Side-chain swaps in a nanobody designed against a RidA family protein

The target is a RidA family protein from Hyphomicrobiales.

Target sequence: MTVKILSPKGAIAPTGTWSVGVRAGDFVFVAGMRGIEPSSNIMLEGEEARIRQAFTNMETIAASEGASLITCVRIVAYVTDMARLRPLVNKVQEELWHGGPYPPRTIVEVSKLNQDDIFEVEGTFYAPPKG

Starting nanobody (VHH), numbered sequentially along the chain: EVQLQASGGGLVQPGGSLRLSCAASGIISRIYYMSWYRQAPGKQREVVATIFHTGRIYYQDSVEGRFTISRDMAKNTVYLQMNSLKPEDTAVYFCNALISGREVYDYWGQGTQVTVSS

Predicted starting complex, target first:
């Protein structure tokens, strides 16, 4: 089994000891994504905007391998305030998944995210090579 | 149930342009995305561009700035405008879509040849 490191142009660029994604066989694993605009590397203002950007940053990595949010088979979401943020996460997921079906999800509250951010999401995608 | 009909390939000189189209027909409840793929001889099929139901677009690095994907939602049709074509764009181009009819399924159209040669 070979592992392919992903680095599509226009996606979030790794800033340290991590990769934005890898392919291992039929699966694509995407690193934790936050609400950072990829071209400027600036964290967006607004909680809903950050949540949407985090998901679409993940979508870009998946799309480079022919996958989509619909072919996501697992997400883990991290929030800094469950009561306030989980409804926003649900709202954004309803939009991006076009009303479903939805992947298995873990959502947890954490005391702090990097740069005092509010939301981070990681995902695994079923993306058998097409060809 | 669902069929994708692709057209628009051909032979052009370097620097030229082509426009591909792909229409989806049949029993369609939702279209999650429509994509263009290409496959050059001896190579793996690769995604070129995708337009998601939200209107968000993904482009492969090598085509961004030269290719434009667009859609006509009323006709369930996706287009690929290919400008500034290069010999390395030579491939069979396929349209692909993830569509919900009775179930969610990944549909493929027939390939259309694009050849960029002087």
């Amino acid at each position: 089994m070979t592992v392919k490191i992903l680095s599509p142009k226009g996606a979030i660029a790794p800033t340290g000891t991590w990769s934005v994604g890898v392919r291992a066989g039929d699966f694509v694993f995407v690193a934790g994504m936050r609400g950072i605009e990829p071209s400027s590397n600036i964290m967006l203002e607004g909680e809903e905007a950050r949540i949407r950007q985090a998901f679409t940053n993940m979508e870009t990595i998946a799309a480079s391998e022919g996958a989509s949010l619909i072919t996501c088979v697992r997400i883990v979401a991290y929030v800094t305030d469950m009561a306030r943020l989980r409804p926003l996460v649900n709202k954004v997921q309803e939009e991006l998944w076009h009303g479903g079906p939805y992947p298995p999800r873990t959502i947890v509250e954490v005391s702090k995210l990097n740069q005092d951010d509010i939301f981070e999401v990681e995902g695994t995608f079923y993306a058998p090579p097409k060809g | 149930e669902v069929q994708l009909q692709a057209s628009g390939g051909g032979l052009v000189q370097p620097g030229g342009s082509l426009r591909l189209s792909c229409a989806a027909s049949g029993i369609i409840s939702r279209i999650y995305y429509m994509s263009w793929y290409r496959q050059a001889p001896g190579k793996q099929r690769e995604v070129v561009a995708t337009i998601f139901h939200t209107g968000r677009i993904y482009y492969q690095d090598s085509v961004e700035g030269r290719f434009t994907i667009s859609r006509d939602m009323a006709k369930n049709t996706v287009y690929l405008q290919m400008n500034s074509l290069k010999p390395e764009d030579t491939a069979v181009y396929f349209c692909n879509a993830l569509i919900s009819g009775r179930e969610v399924y990944d549909y493929w159209g027939q390939g259309t040849q694009v050849t960029v040669s002087s």

All structures and binding effects here are computed, not measured, and may be mistaken.

Modeling suggests that, with I99L in CDR3, the binder gains affinity for the target. I99 has no steady target contact, and L99 only grazes the target's I70. More changes in CDR1, where the binder's Y32 gives up a hydrogen bond to the backbone of target G100, forms others to E59 and the L96 backbone, and settles against S68. The binder's H53 loses its bond to the target's E95 backbone. The benefit may therefore be indirect, and I99L is carried forward.

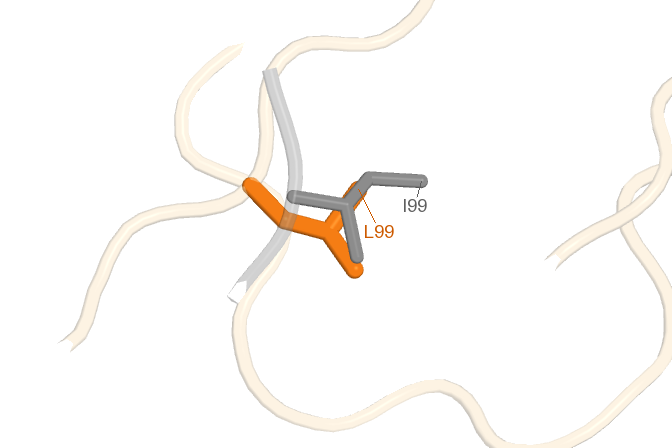
Close-up of I99L, with the old side chain gray and the new one orange; target residues are blue in these views, but none is near enough to appear here. Here and below, any dashes link polar atoms that lie close in one sampled model; the text counts only contacts that most of the models share.

The predicted effect of H53S in CDR2 is a large loss of binding. H53 hydrogen-bonds to the backbone of the target's L96, near a helix end, and rests against target H98. The serine candidate has no reliable modeled placement on the target. Serine is probably too short to make that bond, and it has no ring to lay against a neighbor. H53 stays.

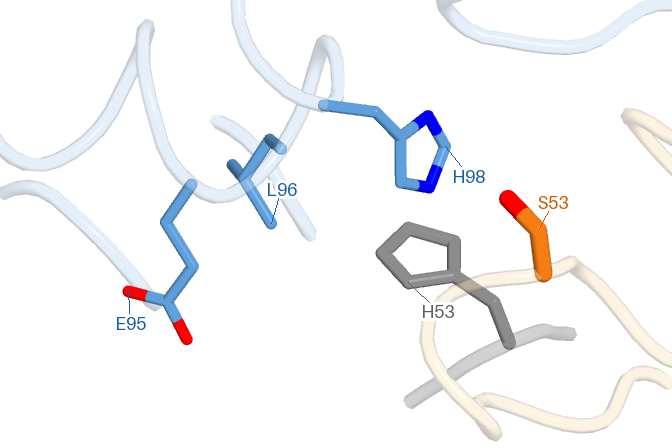
Close-up of H53S with target residues E95, L96 and H98.

With R56N applied in CDR2, binding is presumably maintained. R56 lies along a target helix, contacting T56, forming a salt bridge with E59 and hydrogen-bonding to T60. The shorter, neutral asparagine merely brushes target T56. The contacts do not explain why giving up so much costs so little. The swap is not adopted.

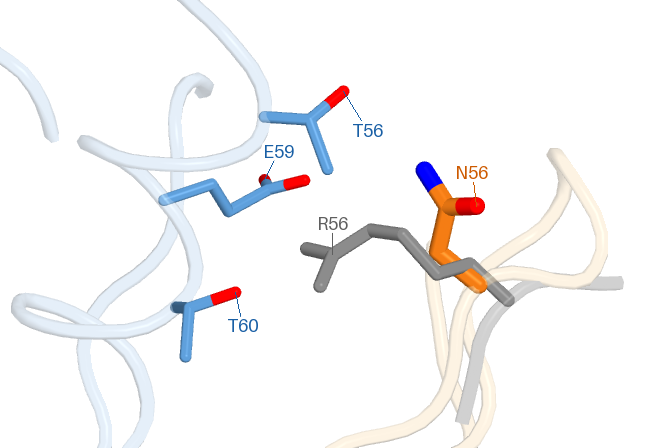
Close-up of R56N with target residues T56, E59 and T60.

When introduced into this binder, F52L is predicted to impair binding severely. In CDR2, F52 covers E59 and A63 on the same target helix, whereas leucine reaches only E59. The binder's Y33 gains a hydrogen bond to the target's G66 backbone, which apparently does not compensate. A flat ring probably fills this space better than a smaller, branched side chain, and F52 is retained.

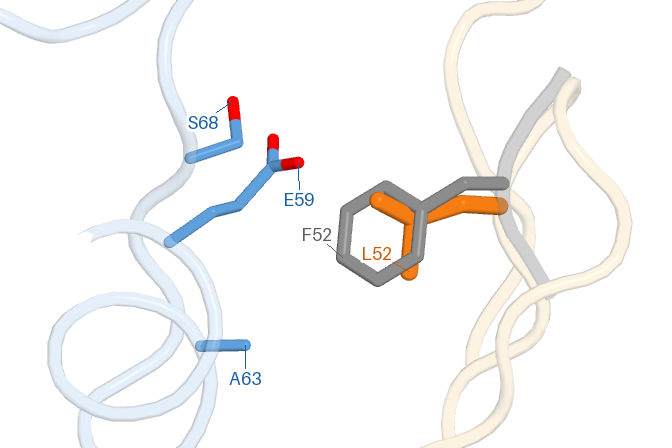
Close-up of F52L with target residues E59, A63 and S68.

Modeling suggests that, with R30I+F52Y, the binder loses much of its affinity. No dependable complex emerges, so the new contacts are unknown. The CDR1 swap removes an arginine that hydrogen-bonds to the target's H98 backbone, and the CDR2 swap adds a hydroxyl to the ring lying on target E59 and A63. The lost bond or a crowded hydroxyl could be responsible, but the effects cannot be separated. Neither swap is kept.

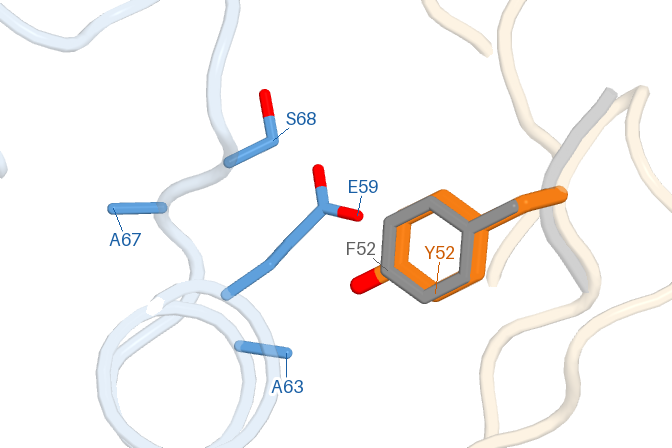
Close-up of F52Y, laid onto the earlier design's pose, with target residues E59, A63, A67 and S68.

The computed binding call for I31T in CDR1 is essentially no change. Isoleucine and threonine both make only glancing contact with the target's H98, although the binder's S100 now meets target I70. Position 31 seems peripheral enough to accept a smaller, more polar side chain. The best design so far still carries only I99L.

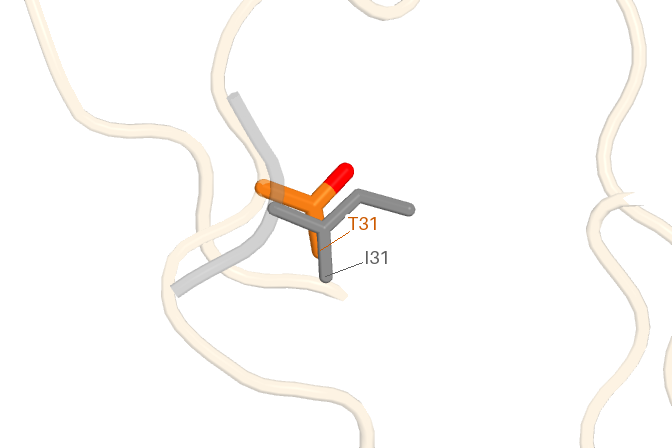
Close-up of I31T, with no target residue near enough to be drawn.

With I57T+D106E applied, binding is presumably enhanced. Position 57 in CDR2 has no steady target contact as either residue. In CDR3, E106 keeps the packing and salt bridge that D106 makes with K130, near the target's C terminus. Elsewhere, the binder's S100 gains contact with target I70, and its Y33 loses a hydrogen bond to K130. Glutamate's extra reach may ease the charge pairing, but neither swap is tested alone, so the credit is unassigned. Both join I99L in the best design so far.

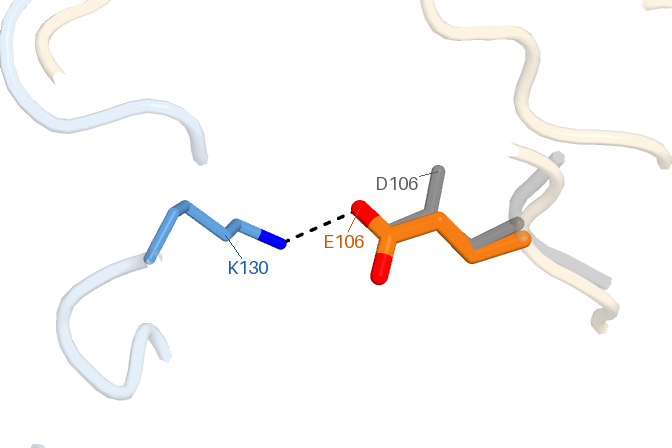
Close-up of D106E with target residue K130.

When introduced together, Y32L+E106L are predicted to weaken binding sharply. The candidate cannot be placed on the target with confidence. Y32 in CDR1 normally hydrogen-bonds to the target's E59 and L96 backbone while nestling among S68, I70, W97 and H98, and E106 pairs with target K130. Leucine can supply neither the hydrogen bonds nor the charge. This candidate cannot show which loss matters more, and it is set aside.

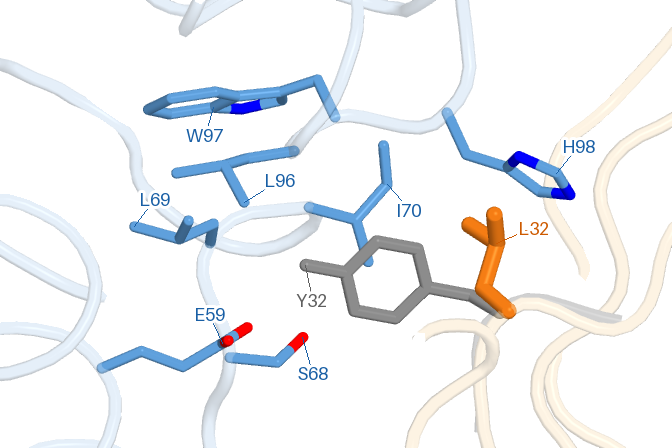
Close-up of Y32L, laid onto the earlier design's pose, with target residues including E59, S68, I70, L96, W97 and H98.

Modeling suggests that, with R56N made in the updated design, the binder loses affinity. As before, a faint contact with target T56 replaces the arginine's packing, its salt bridge to E59 and its hydrogen bond to T60. This time CDR3 also loosens, with the binder's S100 leaving target I70 and its V104 leaving target P101. Since the same swap is neutral in the earlier design, the arginine's value appears to depend on the rest of the binder. R56 stays.

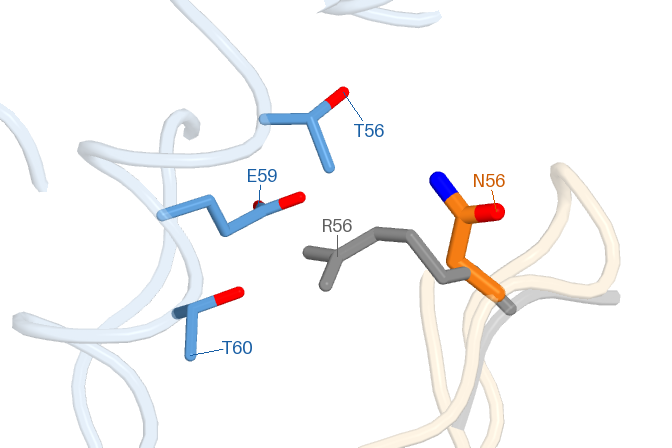
Close-up of R56N in the updated design with target residues T56, E59 and T60.

The predicted binding call for R56F is a large loss. Phenylalanine still lies against the target's T56 but makes no polar link to E59 or T60. The binder's S100 also trades contact with target I70 for a hydrogen bond to H98. Asparagine gives up the same polar links at less cost, so a rigid, nonpolar ring beside these polar helix residues probably adds a penalty of its own. The swap is dropped.

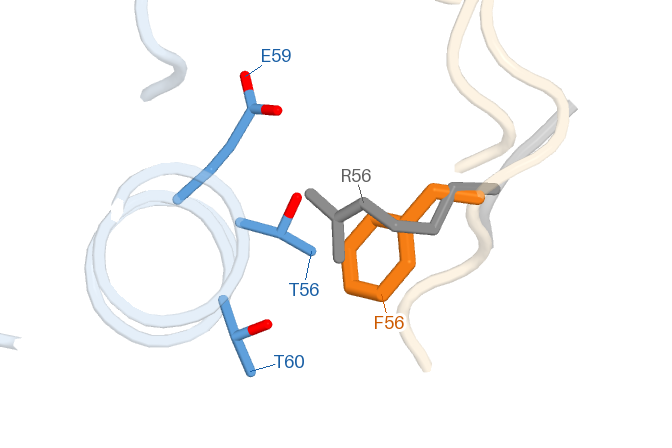
Close-up of R56F with target residues T56, E59 and T60.

With Y58I applied in CDR2, binding is presumably much reduced. Y58 rests on the target's A63 and S64, whereas isoleucine contacts T60, a turn earlier on the helix. The binder's R30 also stops packing against target H98. The small side chains of A63 and S64 likely leave a shallow surface that a broad ring covers better than a short, branched group. Y58 is retained.

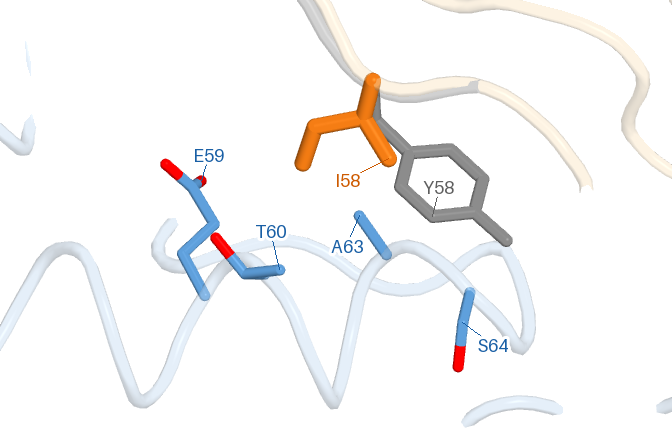
Close-up of Y58I with target residues E59, T60, A63 and S64.

When introduced alone, Y32L is expected to impair binding greatly. Leucine keeps contact with the target's I70 and H98 but loses S68, W97 and the hydrogen bonds to E59 and the L96 backbone. Neighbors shift as well: the binder's Y33 takes up a bond to E59, its H53 switches from the target's L96 backbone to that of E95, and its L98 leaves I70. Tyrosine's ring and hydroxyl appear to tie together separate parts of the target surface. This swap could by itself account for a large loss with Y32L+E106L, and it is not kept.

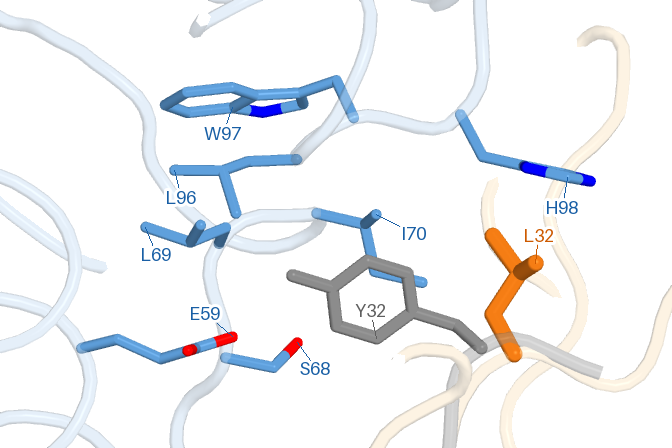
Close-up of Y32L with target residues including E59, S68, I70, L96, W97 and H98.

Modeling suggests that, with E106M, the binder loses a great deal of affinity. Glutamate lies against the target's K130 and forms a salt bridge with it, while methionine hardly reaches the lysine. Because the two side chains are similar in length, the negative charge is probably what matters, consistent with aspartate also making this bridge. E106 stays.

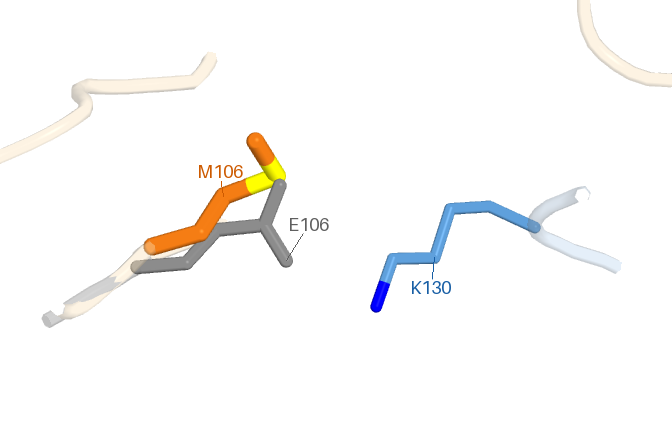
Close-up of E106M with target residue K130.

The computed binding call for Y105E in CDR3 is a gain. Neither residue has a steady target contact, so local contacts do not explain the result. Elsewhere, the binder's S100 comes to rest on target H98 and hydrogen-bonds to its backbone, contacts that the binder's R30 gives up. Y32 of the binder also adds packing against target E59. The swap may alter how CDR3 sits. It is carried forward with I57T, I99L and D106E.

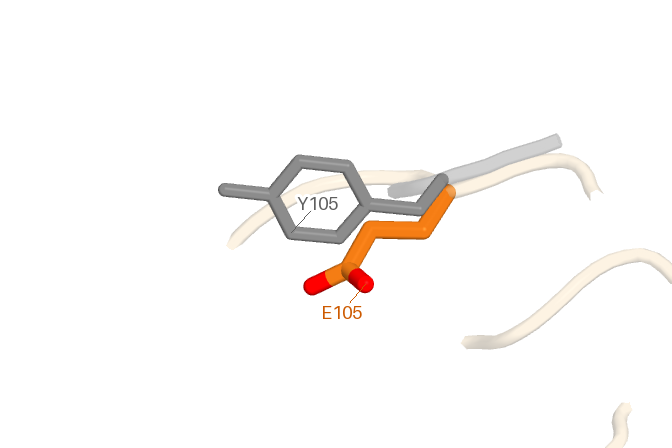
Close-up of Y105E, with no target residue near enough to be drawn.

With S100Y applied in CDR3, binding is presumably far weaker. Tyrosine still contacts the target's I70 and H98 and hydrogen-bonds to H98, but no longer through that residue's backbone. The binder's Y32 loses target W97 and its H53 loses both packing and hydrogen bonding with target L96, while its Y33 gains a bond to the G66 backbone. The bulky ring probably pushes the neighboring loops out of position, and S100 is retained.

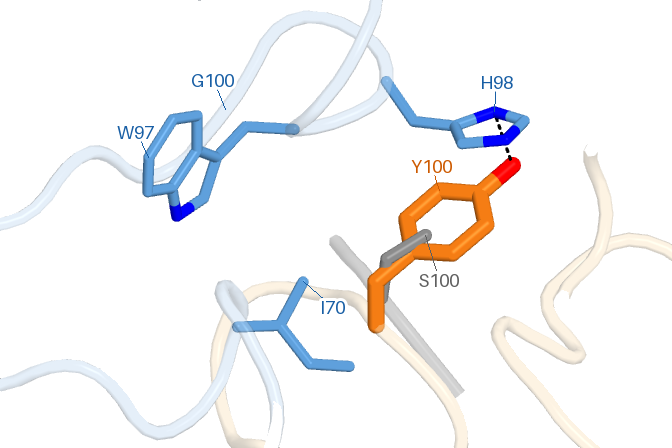
Close-up of S100Y with target residues I70, W97, H98 and G100.

When introduced into this binder, S29L+H53K is predicted to damage binding heavily. The modeled complex is too uncertain to show new contacts. S29 in CDR1 hydrogen-bonds to target H98 through its own backbone, which leucine could in principle still do. H53 bonds to the target's L96 backbone and lies against L96 and H98, a fit that flexible, charged lysine may not reproduce. The H53S result makes position 53 a suspect, but neither swap is isolated. Both are discarded.

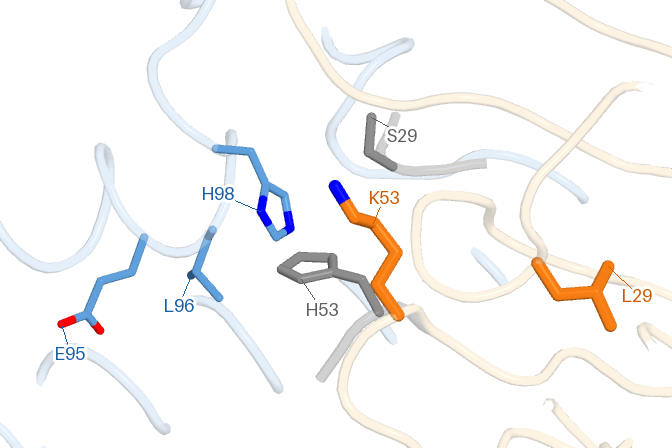
Close-up of S29L+H53K with target residues E95, L96 and H98.

Modeling suggests that, with Y58K+L98I, the binder loses much of its affinity. This candidate has no trustworthy bound arrangement. Y58K removes the ring from the target's A63 and S64, and L98I changes the branching of a CDR3 side chain that lies on target I70. Losing the ring would fit the Y58I result, although L98I may also contribute. Neither swap is adopted.

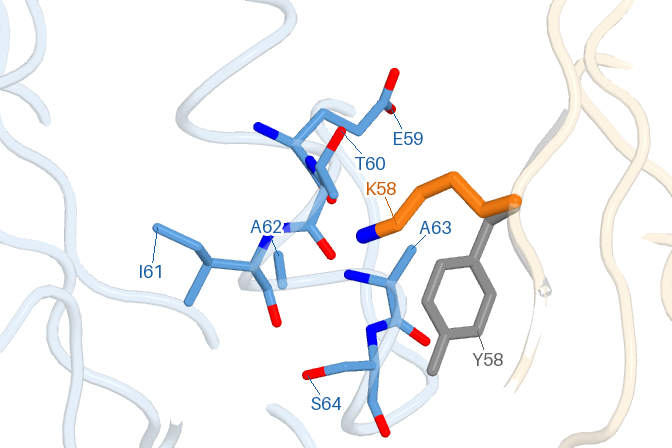
Close-up of Y58K, laid onto the earlier design's pose, with target residues including E59, T60, A63 and S64.

The best design overall is I57T+I99L+Y105E+D106E. It is predicted to bind far better than the starting nanobody, and its interface is modeled with confidence.

Final sequence: EVQLQASGGGLVQPGGSLRLSCAASGIISRIYYMSWYRQAPGKQREVVATIFHTGRTYYQDSVEGRFTISRDMAKNTVYLQMNSLKPEDTAVYFCNALLSGREVEEYWGQGTQVTVSS

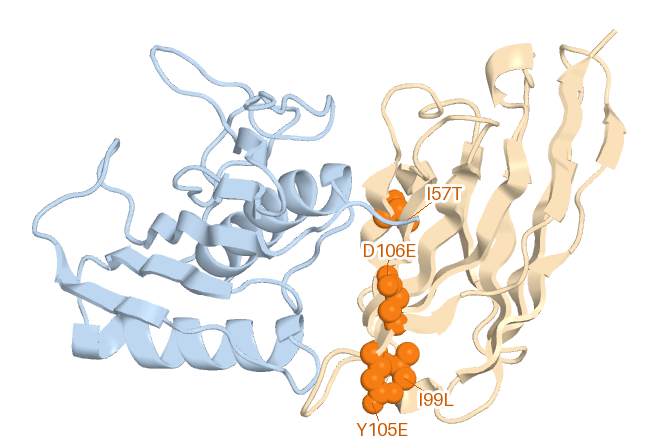
The whole final complex, with the target pale blue, the binder pale orange and the side chains that differ from the start as orange spheres.

Against this target, the predictions favor keeping the binder's Y32, whose hydroxyl reaches the target's E59 while its ring sits among S68, I70, W97 and H98. Along the target helix from T56 to S64, they favor phenylalanine at binder position 52, tyrosine at 58 and arginine at 56, although the arginine's advantage varies with the design. At the target's L96 and H98, they favor histidine at binder position 53 and a small side chain such as serine at 100. The target's K130 calls for an acidic partner at binder position 106, and is also contacted by framework residues Y37 and W108.

The predictions disfavor replacing the rings at binder positions 32, 52, 53 and 58 with smaller side chains, putting nonpolar residues at 56 or 106, and adding a bulky ring at 100. The modeled gains come instead from candidates that alter positions with little direct contact (57, 99 and 105) and preserve the charge at 106, which suggests refining the edges of this interface while leaving its central chemistry intact.